# Substitutions in a helical minibinder against a DUF2783 protein

The target was a DUF2783 domain-containing protein from Gammaproteobacteria, and the sequence used may cover only one domain of it. Its site was a largely helical surface flanked by loops.

Target sequence: MSDLKQTLNCQDPDHIYTRLIDLHRVDDVERSLRINARLILLLANHIGDTRVLEQAFDIADAMERQGEQVNA

Starting minibinder, 78 residues: MSENQIGILLNVIEGLMPIVVKWIRESGSKKLLNTVMRHLKEVEEAVKKYDSDAAKIYKKQIKRNKKILDELEKELDQ

Predicted structure:
């Protein structure tokens, strides 16, 4: 378990997706940012492995910086 | 749902789209596709009450994301 799993691994992905959307039913973008920051640190602590976390950080950053059309 | 809330939710949906599309494509999960489409349609219905410049932008964004999911659904049906 030394690499980030990049294929679907969630046991109930539609439920998790729905809950994530529901967390952001807020009127203030700063609340949305705080919710994400809290969630990220909680999940990161549970994952524990710094190498896996670094891979996730790099991928998320790269996806944002691409800015060009991708298959999505 | 307020117009501001629509913008926030749509931003989250668009941000997650590249990841969730990859998951749907790799898994073949029509269930996950339908869940994503359901949330997008909820935002679409909510934005219909508004005619602001922001709402016009949101409507275009929604249409684009629906097209992505429709094409993905056709891909899964082959």
């Amino acid at each position: 378990m030394s690499d980030l799993k990049q294929t679907l691994n969630c046991q109930d992905p539609d439920h998790i997706y729905t809950r994530l959307i529901d967390l952001h039913r807020v009127d203030d973008v700063e609340r949305s940012l705080r919710i994400n920051a809290r969630l990220i640190l909680l999940l990161a602590n549970h994952i524990g492995d710094t190498r896996v976390l670094e891979q996730a950080f790099d991928i998320a950053d790269a996806m944002e910086r691409q800015g060009e059309q991708v298959n999505a | 749902m307020s117009e501001n809330q629509i913008g926030i939710l749509l931003n989250v949906i668009e941000g997650l789209m590249p990841i969730v599309v990859k998951w749907i494509r790799e898994s073949g999960s029509k269930k996950l596709l339908n869940t994503v489409m359901r949330h997008l349609k909820e935002v679409e219905e909510a934005v219909k009450k508004y005619d602001s410049d922001a709402a016009k932008i949101y409507k275009k964004q929604i249409k684009r994301n629906k097209k992505i999911l429709d094409e993905l659904e056709k891909e899964l049906d082959q």

Nothing was measured at the bench; all structures and outcomes were computed predictions.

A target helix carrying Asp14, Tyr17, Ile21 and His24 ran through the site, with the Gln6 to Cys10 loop at one end and the Arg25 to Asp28 loop at the other. The binder lay against it with helices 1 and 2. Each step changed the best design so far, called the reference, and was compared with it.

## Helix 2 and the edges of the site

Step 1. Introducing E42R into the binder lowered its predicted affinity for the target. Binder Glu42, on helix 2, had formed a salt bridge with target Arg25, and arginine put a positive charge beside that same residue. Trading attraction for repulsion was the likely cost, and the starting design remained the reference.

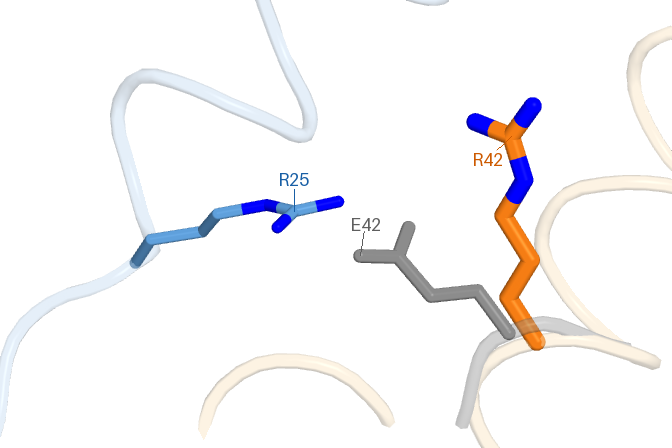
E42R beside target Arg25, with the old side chain in gray, the new one in orange and the target in blue. Each close-up shows one of several predicted models, with close polar atoms joined by dashes; the discussion ignores those that don't recur across predictions.

Step 2. For the T35R variant, modelled binding was about the same. Binder Thr35 had only grazed the target, whereas arginine formed a salt bridge with target Asp14, lay against Tyr17 and hydrogen-bonded to Thr18. Other packing appeared too, but hydrogen bonds from binder Ser2 to target Asp27 and binder His39 to target Thr18 disappeared, perhaps cancelling the gains. The substitution was not kept.

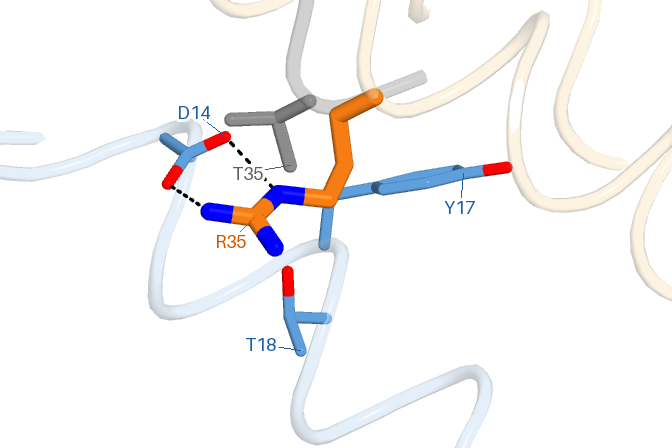
T35R with target Asp14, Tyr17 and Thr18.

Step 3. The V21A and E42I double mutant looked like a setback in the prediction. Binder position 21 had no lasting target contact as valine or alanine, while Ile42 gave up the salt bridge to target Arg25 and made nothing in its place. The missing charge pair was the likelier cause, although an effect of Ala21 on the binder's fold could not be excluded.

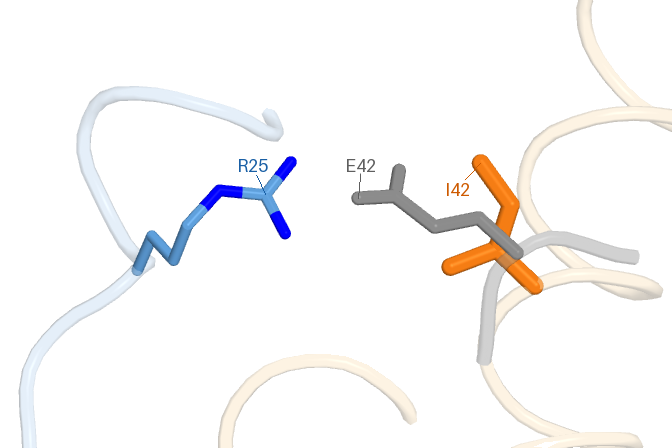
E42I next to target Arg25.

Step 4. With N4D and I68A, the binder was predicted to grip the target about as well as before, and neither was retained. Binder Asn4 had hydrogen-bonded to the backbone of target Asp27, a residue that the new aspartate only brushed. Binder position 68, on helix 3, had no stable target contact either way. That hydrogen bond appeared dispensable in this setting.

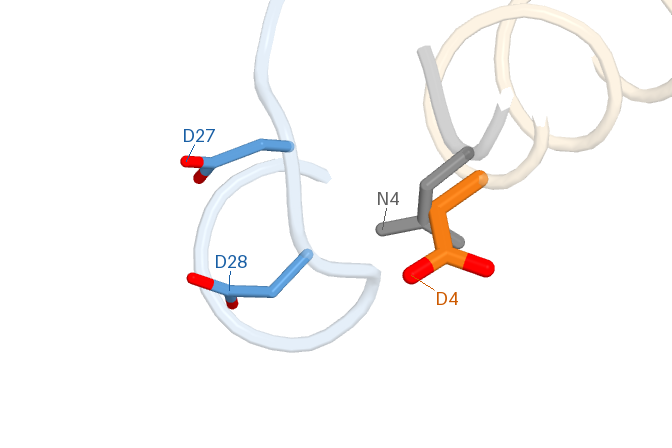
N4D with target Asp27 and Asp28.

Step 5. Next to the reference, the L32F variant was predicted to bind better, and it became the new reference. Binder Leu32 had rested on target Pro13 and Asp14; phenylalanine kept both and also reached Tyr17, plausibly because its broad ring covered more of the helix surface. On helix 1, binder Lys22 and Glu26 gained hydrogen bonds to the backbone of target Gln6 and Leu8, respectively. Binder Lys31 lost its packing against target Asp14, and binder His39 its hydrogen bond to target Thr18.

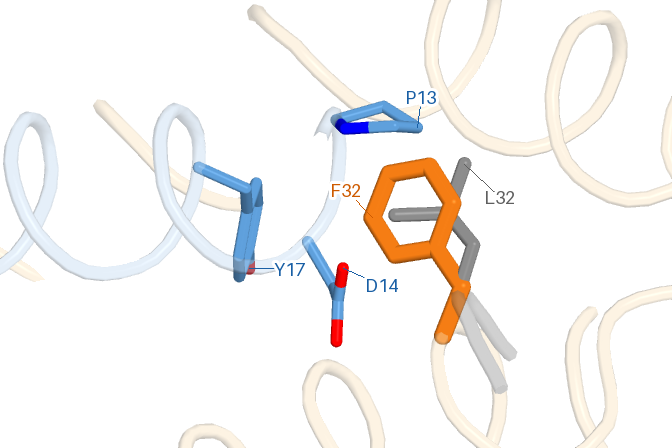
L32F with target Pro13, Asp14 and Tyr17.

## Helix 1 along the target helix and loops

Step 6. Introducing L9Y and E26A sharply lowered the predicted affinity. Binder Leu9 had lain against target His24 and Arg25; tyrosine exchanged His24 for Ile21 and added a hydrogen bond to Arg25. Binder Ala26 lost the glutamate's contacts with target Thr7 and the Leu8 backbone, and binder Lys22 released target Gln6. Either a loosened hold on that loop or the bulk of the tyrosine could have been responsible.

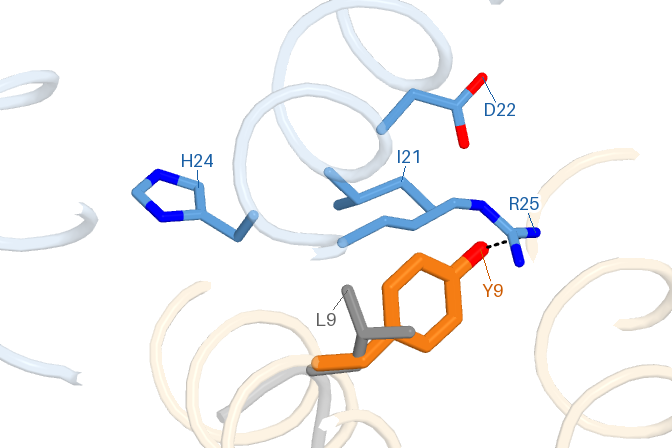
L9Y among target Ile21, Asp22, His24 and Arg25.

Step 7. For the variant carrying Q5F and K31Q, computed binding was essentially unchanged, so the reference stood. Binder Phe5 lay against target Arg25 and Val26 but lacked the glutamine's hydrogen bond to the Arg25 backbone. Binder Gln31 gave up the salt bridge with target Asp14, which took a hydrogen bond from binder Thr35 instead. Gains and losses may have balanced.

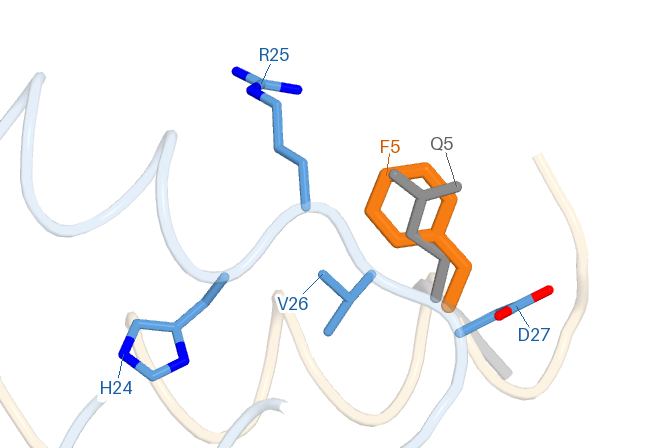
Q5F with target His24, Arg25, Val26 and Asp27.

Step 8. The V12L and E14K mutant looked like an improvement in the model, and both substitutions were carried forward. Binder Val12 had reached only target His24, while the longer leucine also met Leu20 and Ile21. Binder position 14 made no persistent contact with either charge. Fuller coverage of a hydrophobic patch was the natural reading, but the two substitutions were never separated.

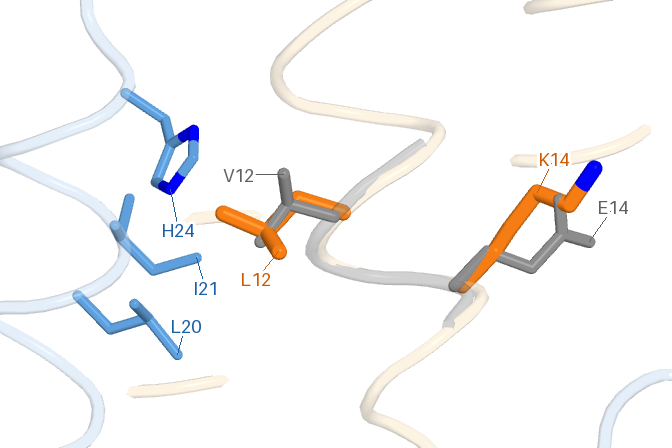
V12L and E14K with target Leu20, Ile21 and His24.

## Around target Tyr17, Ile21 and Arg25

Step 9. Compared with the reference, the V36M variant was predicted to bind worse. Binder residue 36 sat against target Tyr17 as either valine or methionine, so the contacts did not explain the result. A long, flexible side chain may simply have fitted less well than a compact one.

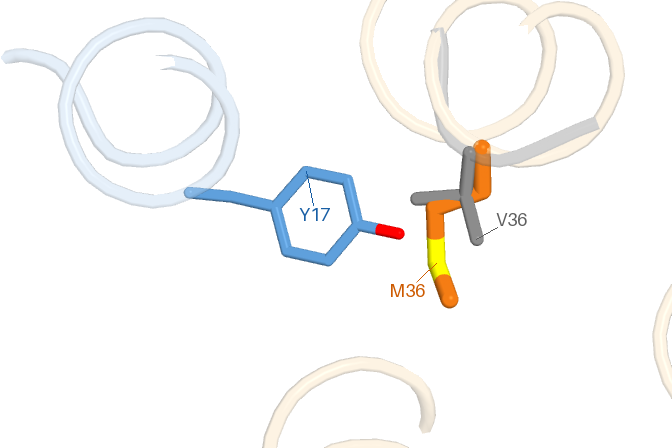
V36M beside target Tyr17.

Step 10. Introducing F32W reduced the binder's computed affinity. Tryptophan kept the contacts with target Pro13, Asp14 and Tyr17 and extended to Leu8. Its neighbours shifted, however: binder Trp23 left target Pro13 for Thr7, and binder Glu26 stopped packing against target Leu8. The larger ring may have crowded this corner, making phenylalanine the best fit of the three residues seen here.

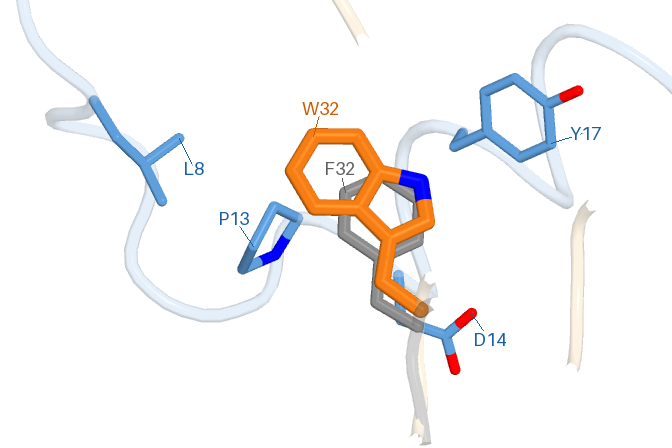
F32W with target Leu8, Pro13, Asp14 and Tyr17.

Step 11. For the V36I and E42W variant, predicted binding was far worse. Binder Ile36 still touched target Tyr17, but binder Val20 no longer did. Binder Trp42 lay against target Arg25 without the salt bridge. An aromatic ring seemed a poor replacement for the negative charge, though extra bulk at position 36 may have shared the blame.

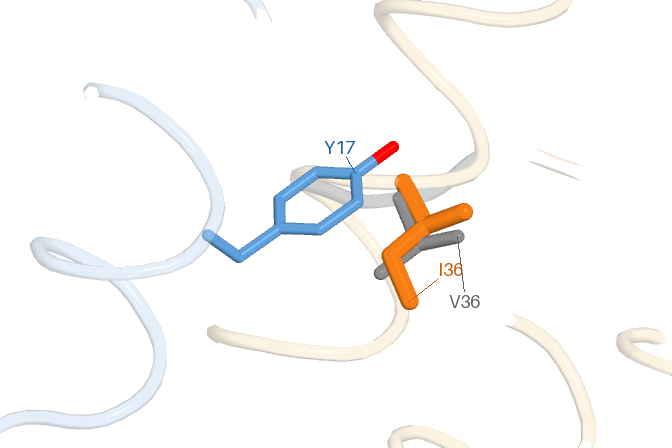
V36I next to target Tyr17.

Step 12. With I13L, the binder's modelled grip stayed about the same. Binder Ile13 had only skimmed target Tyr17 and Ile21. Leucine settled against Tyr17, while binder Leu12 lost target Leu20. This looked like an even exchange of hydrophobic contacts, and it was not adopted.

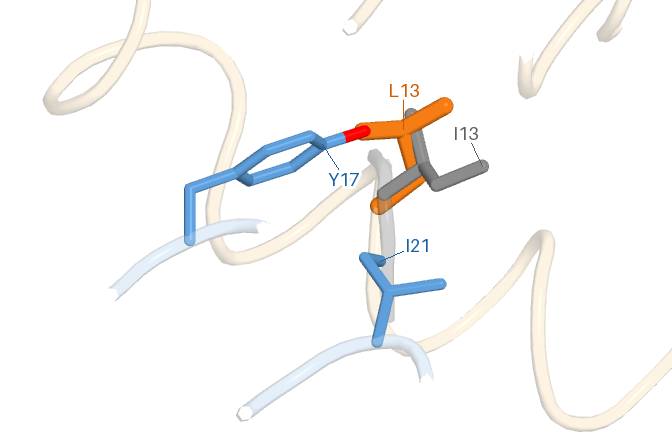
I13L with target Tyr17 and Ile21.

Step 13. Against the reference, the V36T and E42Y variant was predicted to bind much more weakly. Binder Thr36 stayed on target Tyr17, with a shape like valine's but a hydroxyl in place of a methyl group. Binder Tyr42 leaned on target Arg25 without pairing with its charge. The lost salt bridge was again a suspect, as was the polar group in a packing position.

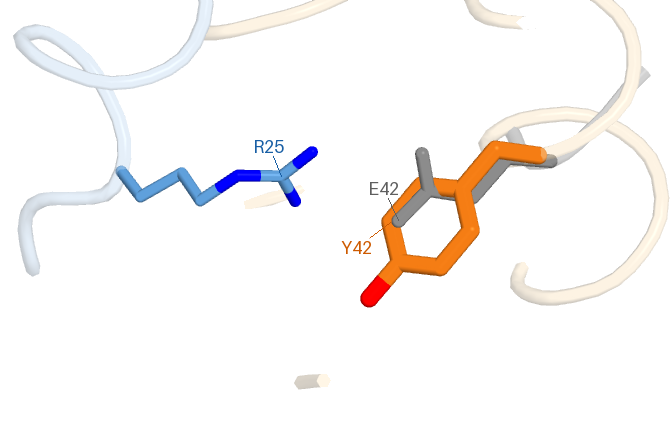
E42Y beside target Arg25.

Step 14. Introducing L9F and H39E lowered the expected affinity. Binder Phe9 met target Ile21 instead of His24 and Arg25. Binder His39 had spanned target Tyr17, Thr18 and Ile21, whereas glutamate held only Tyr17, albeit with a hydrogen bond. The salt bridge from binder Glu42 to target Arg25 also vanished, as did some packing by binder Leu12 and Leu16, so part of the cost may have been indirect.

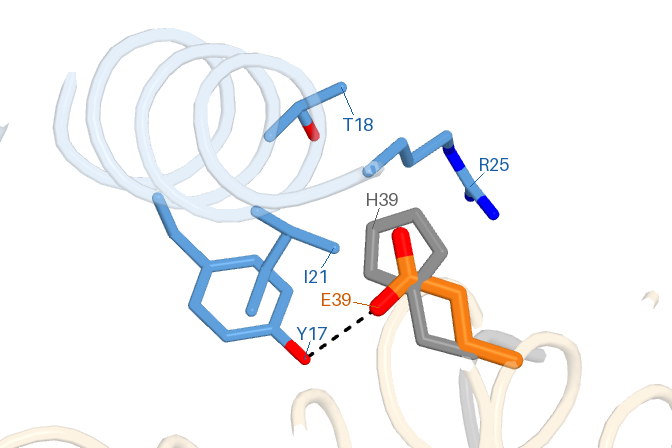
H39E with target Tyr17, Thr18, Ile21 and Arg25.

Step 15. For the L9Q and I13M variant, predicted binding improved, and it became the reference. Binder Gln9 replaced the leucine's packing with hydrogen bonds to the backbone of target Ile21 and His24. Backbone groups near the end of a helix often lack partners, which may be why an amide suited this spot. Binder Met13 hardly reached target Tyr17, and binder Gln5 gained a hydrogen bond to target Asp27. The new polar contacts may have outweighed some packing lost elsewhere, but neither substitution was tested alone.

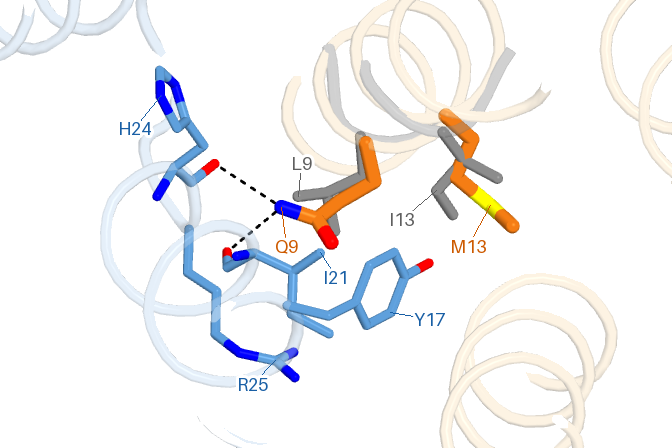
L9Q and I13M with target Tyr17, Ile21, His24 and Arg25.

## Helix 1 and the target's loops

Step 16. The Q5L mutant looked like a move backward in the prediction. Binder Gln5 had lain against target Val26 and Asp27 and hydrogen-bonded to the latter. Leucine, whose side chain cannot form that bond, rested on target Arg25 and Val26 instead. A polar residue may have suited this reference better, although phenylalanine had been tolerated alongside K31Q in an earlier one.

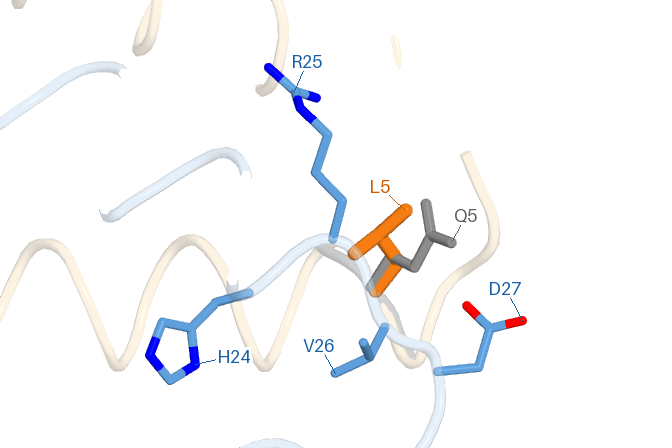
Q5L with target His24, Arg25, Val26 and Asp27.

Step 17. With K14R, the binder was expected to hold the target about equally well. Binder Lys14 had made only glancing contact with target Asn71, and arginine did no more than brush Gly67 and Asn71. Exchanging positive residues at the rim probably altered little, and lysine stayed.

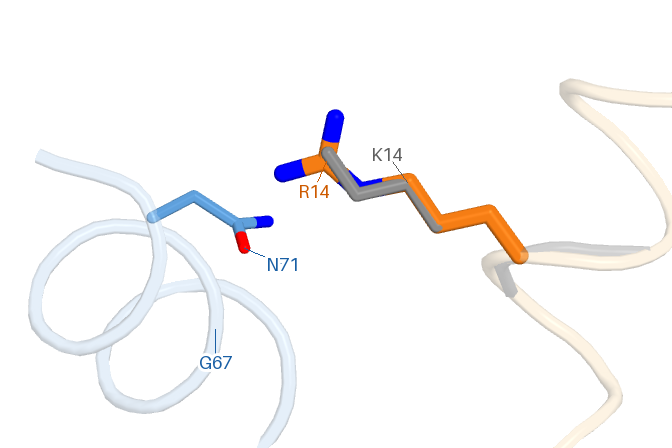
K14R near target Gly67 and Asn71.

Step 18. Next to the reference, the Q5L and M13Y variant bound worse in the model. Binder Leu5 again lost the hydrogen bond to target Asp27, and this time binder Asn4 also released that residue's backbone. Binder Tyr13 gained packing against target Ile21, but this did not make up for a substitution that had already been unfavorable alone.

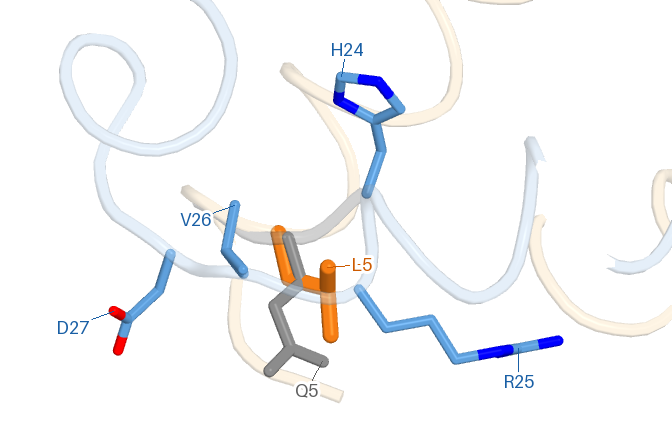
Q5L, from the pair with M13Y, beside target His24, Arg25, Val26 and Asp27.

Step 19. Introducing Q5E and E26Q left the predicted affinity about where it was, and the reference was unchanged. Binder Gln26 kept the contact with target Thr7 and the hydrogen bond to the Leu8 backbone, suggesting that these needed no charge. Binder Glu5 shifted to target Arg25 and Val26 and lost the Asp27 hydrogen bond, just as leucine had. That loss alone therefore did not explain Q5L; glutamate's polarity, or its charge near Arg25, may have compensated.

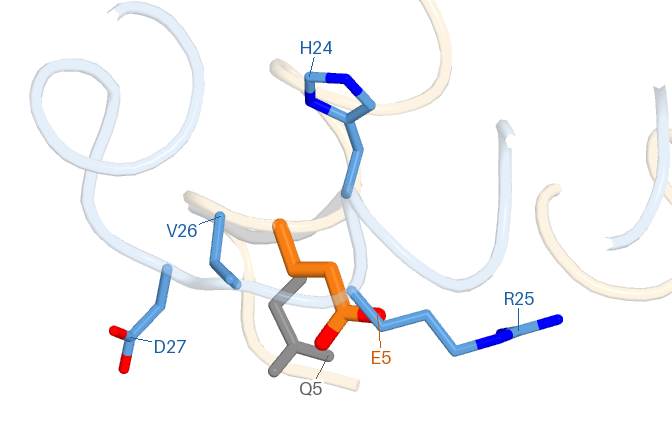
Q5E with target His24, Arg25, Val26 and Asp27.

## The whole interface

The best design was the reference from step 15, carrying L9Q, V12L, I13M, E14K and L32F. It was predicted to bind far better than the starting design, and its interface was modelled with confidence.

Final sequence: MSENQIGIQLNLMKGLMPIVVKWIRESGSKKFLNTVMRHLKEVEEAVKKYDSDAAKIYKKQIKRNKKILDELEKELDQ

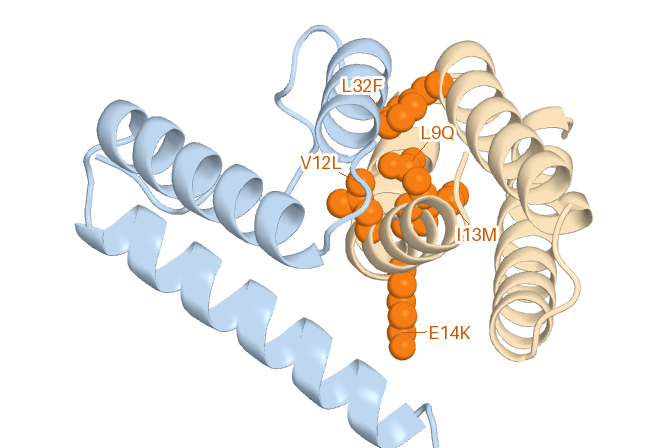
The final complex, with the target in pale blue, the binder in pale orange and the side chains that differ from the start as orange spheres.

On binder helix 2, the predictions favored phenylalanine at position 32 against target Pro13, Asp14 and Tyr17, the only gain traced to a single substitution. They also favored a compact valine at 36 on target Tyr17 and a glutamate at 42 facing target Arg25. Every variant that lost this salt bridge fared worse.

On binder helix 1, where the gains came in pairs, they favored leucine at 12 against target Ile21 and His24, and glutamine at 9 bonding to the backbone of those residues. Glutamine or glutamate served at binder positions 5 and 26, beside the target's loops, while 13 and 14 tolerated conservative changes.

The choices to avoid in the binder, according to the predictions, were a positive or hydrophobic residue at 42, tryptophan at 32, methionine at 36 and leucine at 5. Aromatics at 9, alanine at 26, isoleucine or threonine at 36 and glutamate at 39 were also suspect, though seen only in pairs. Added contacts did not by themselves improve a design: the predictions favored side chains sized to the target's central helix, with polar partners for the loops at either end.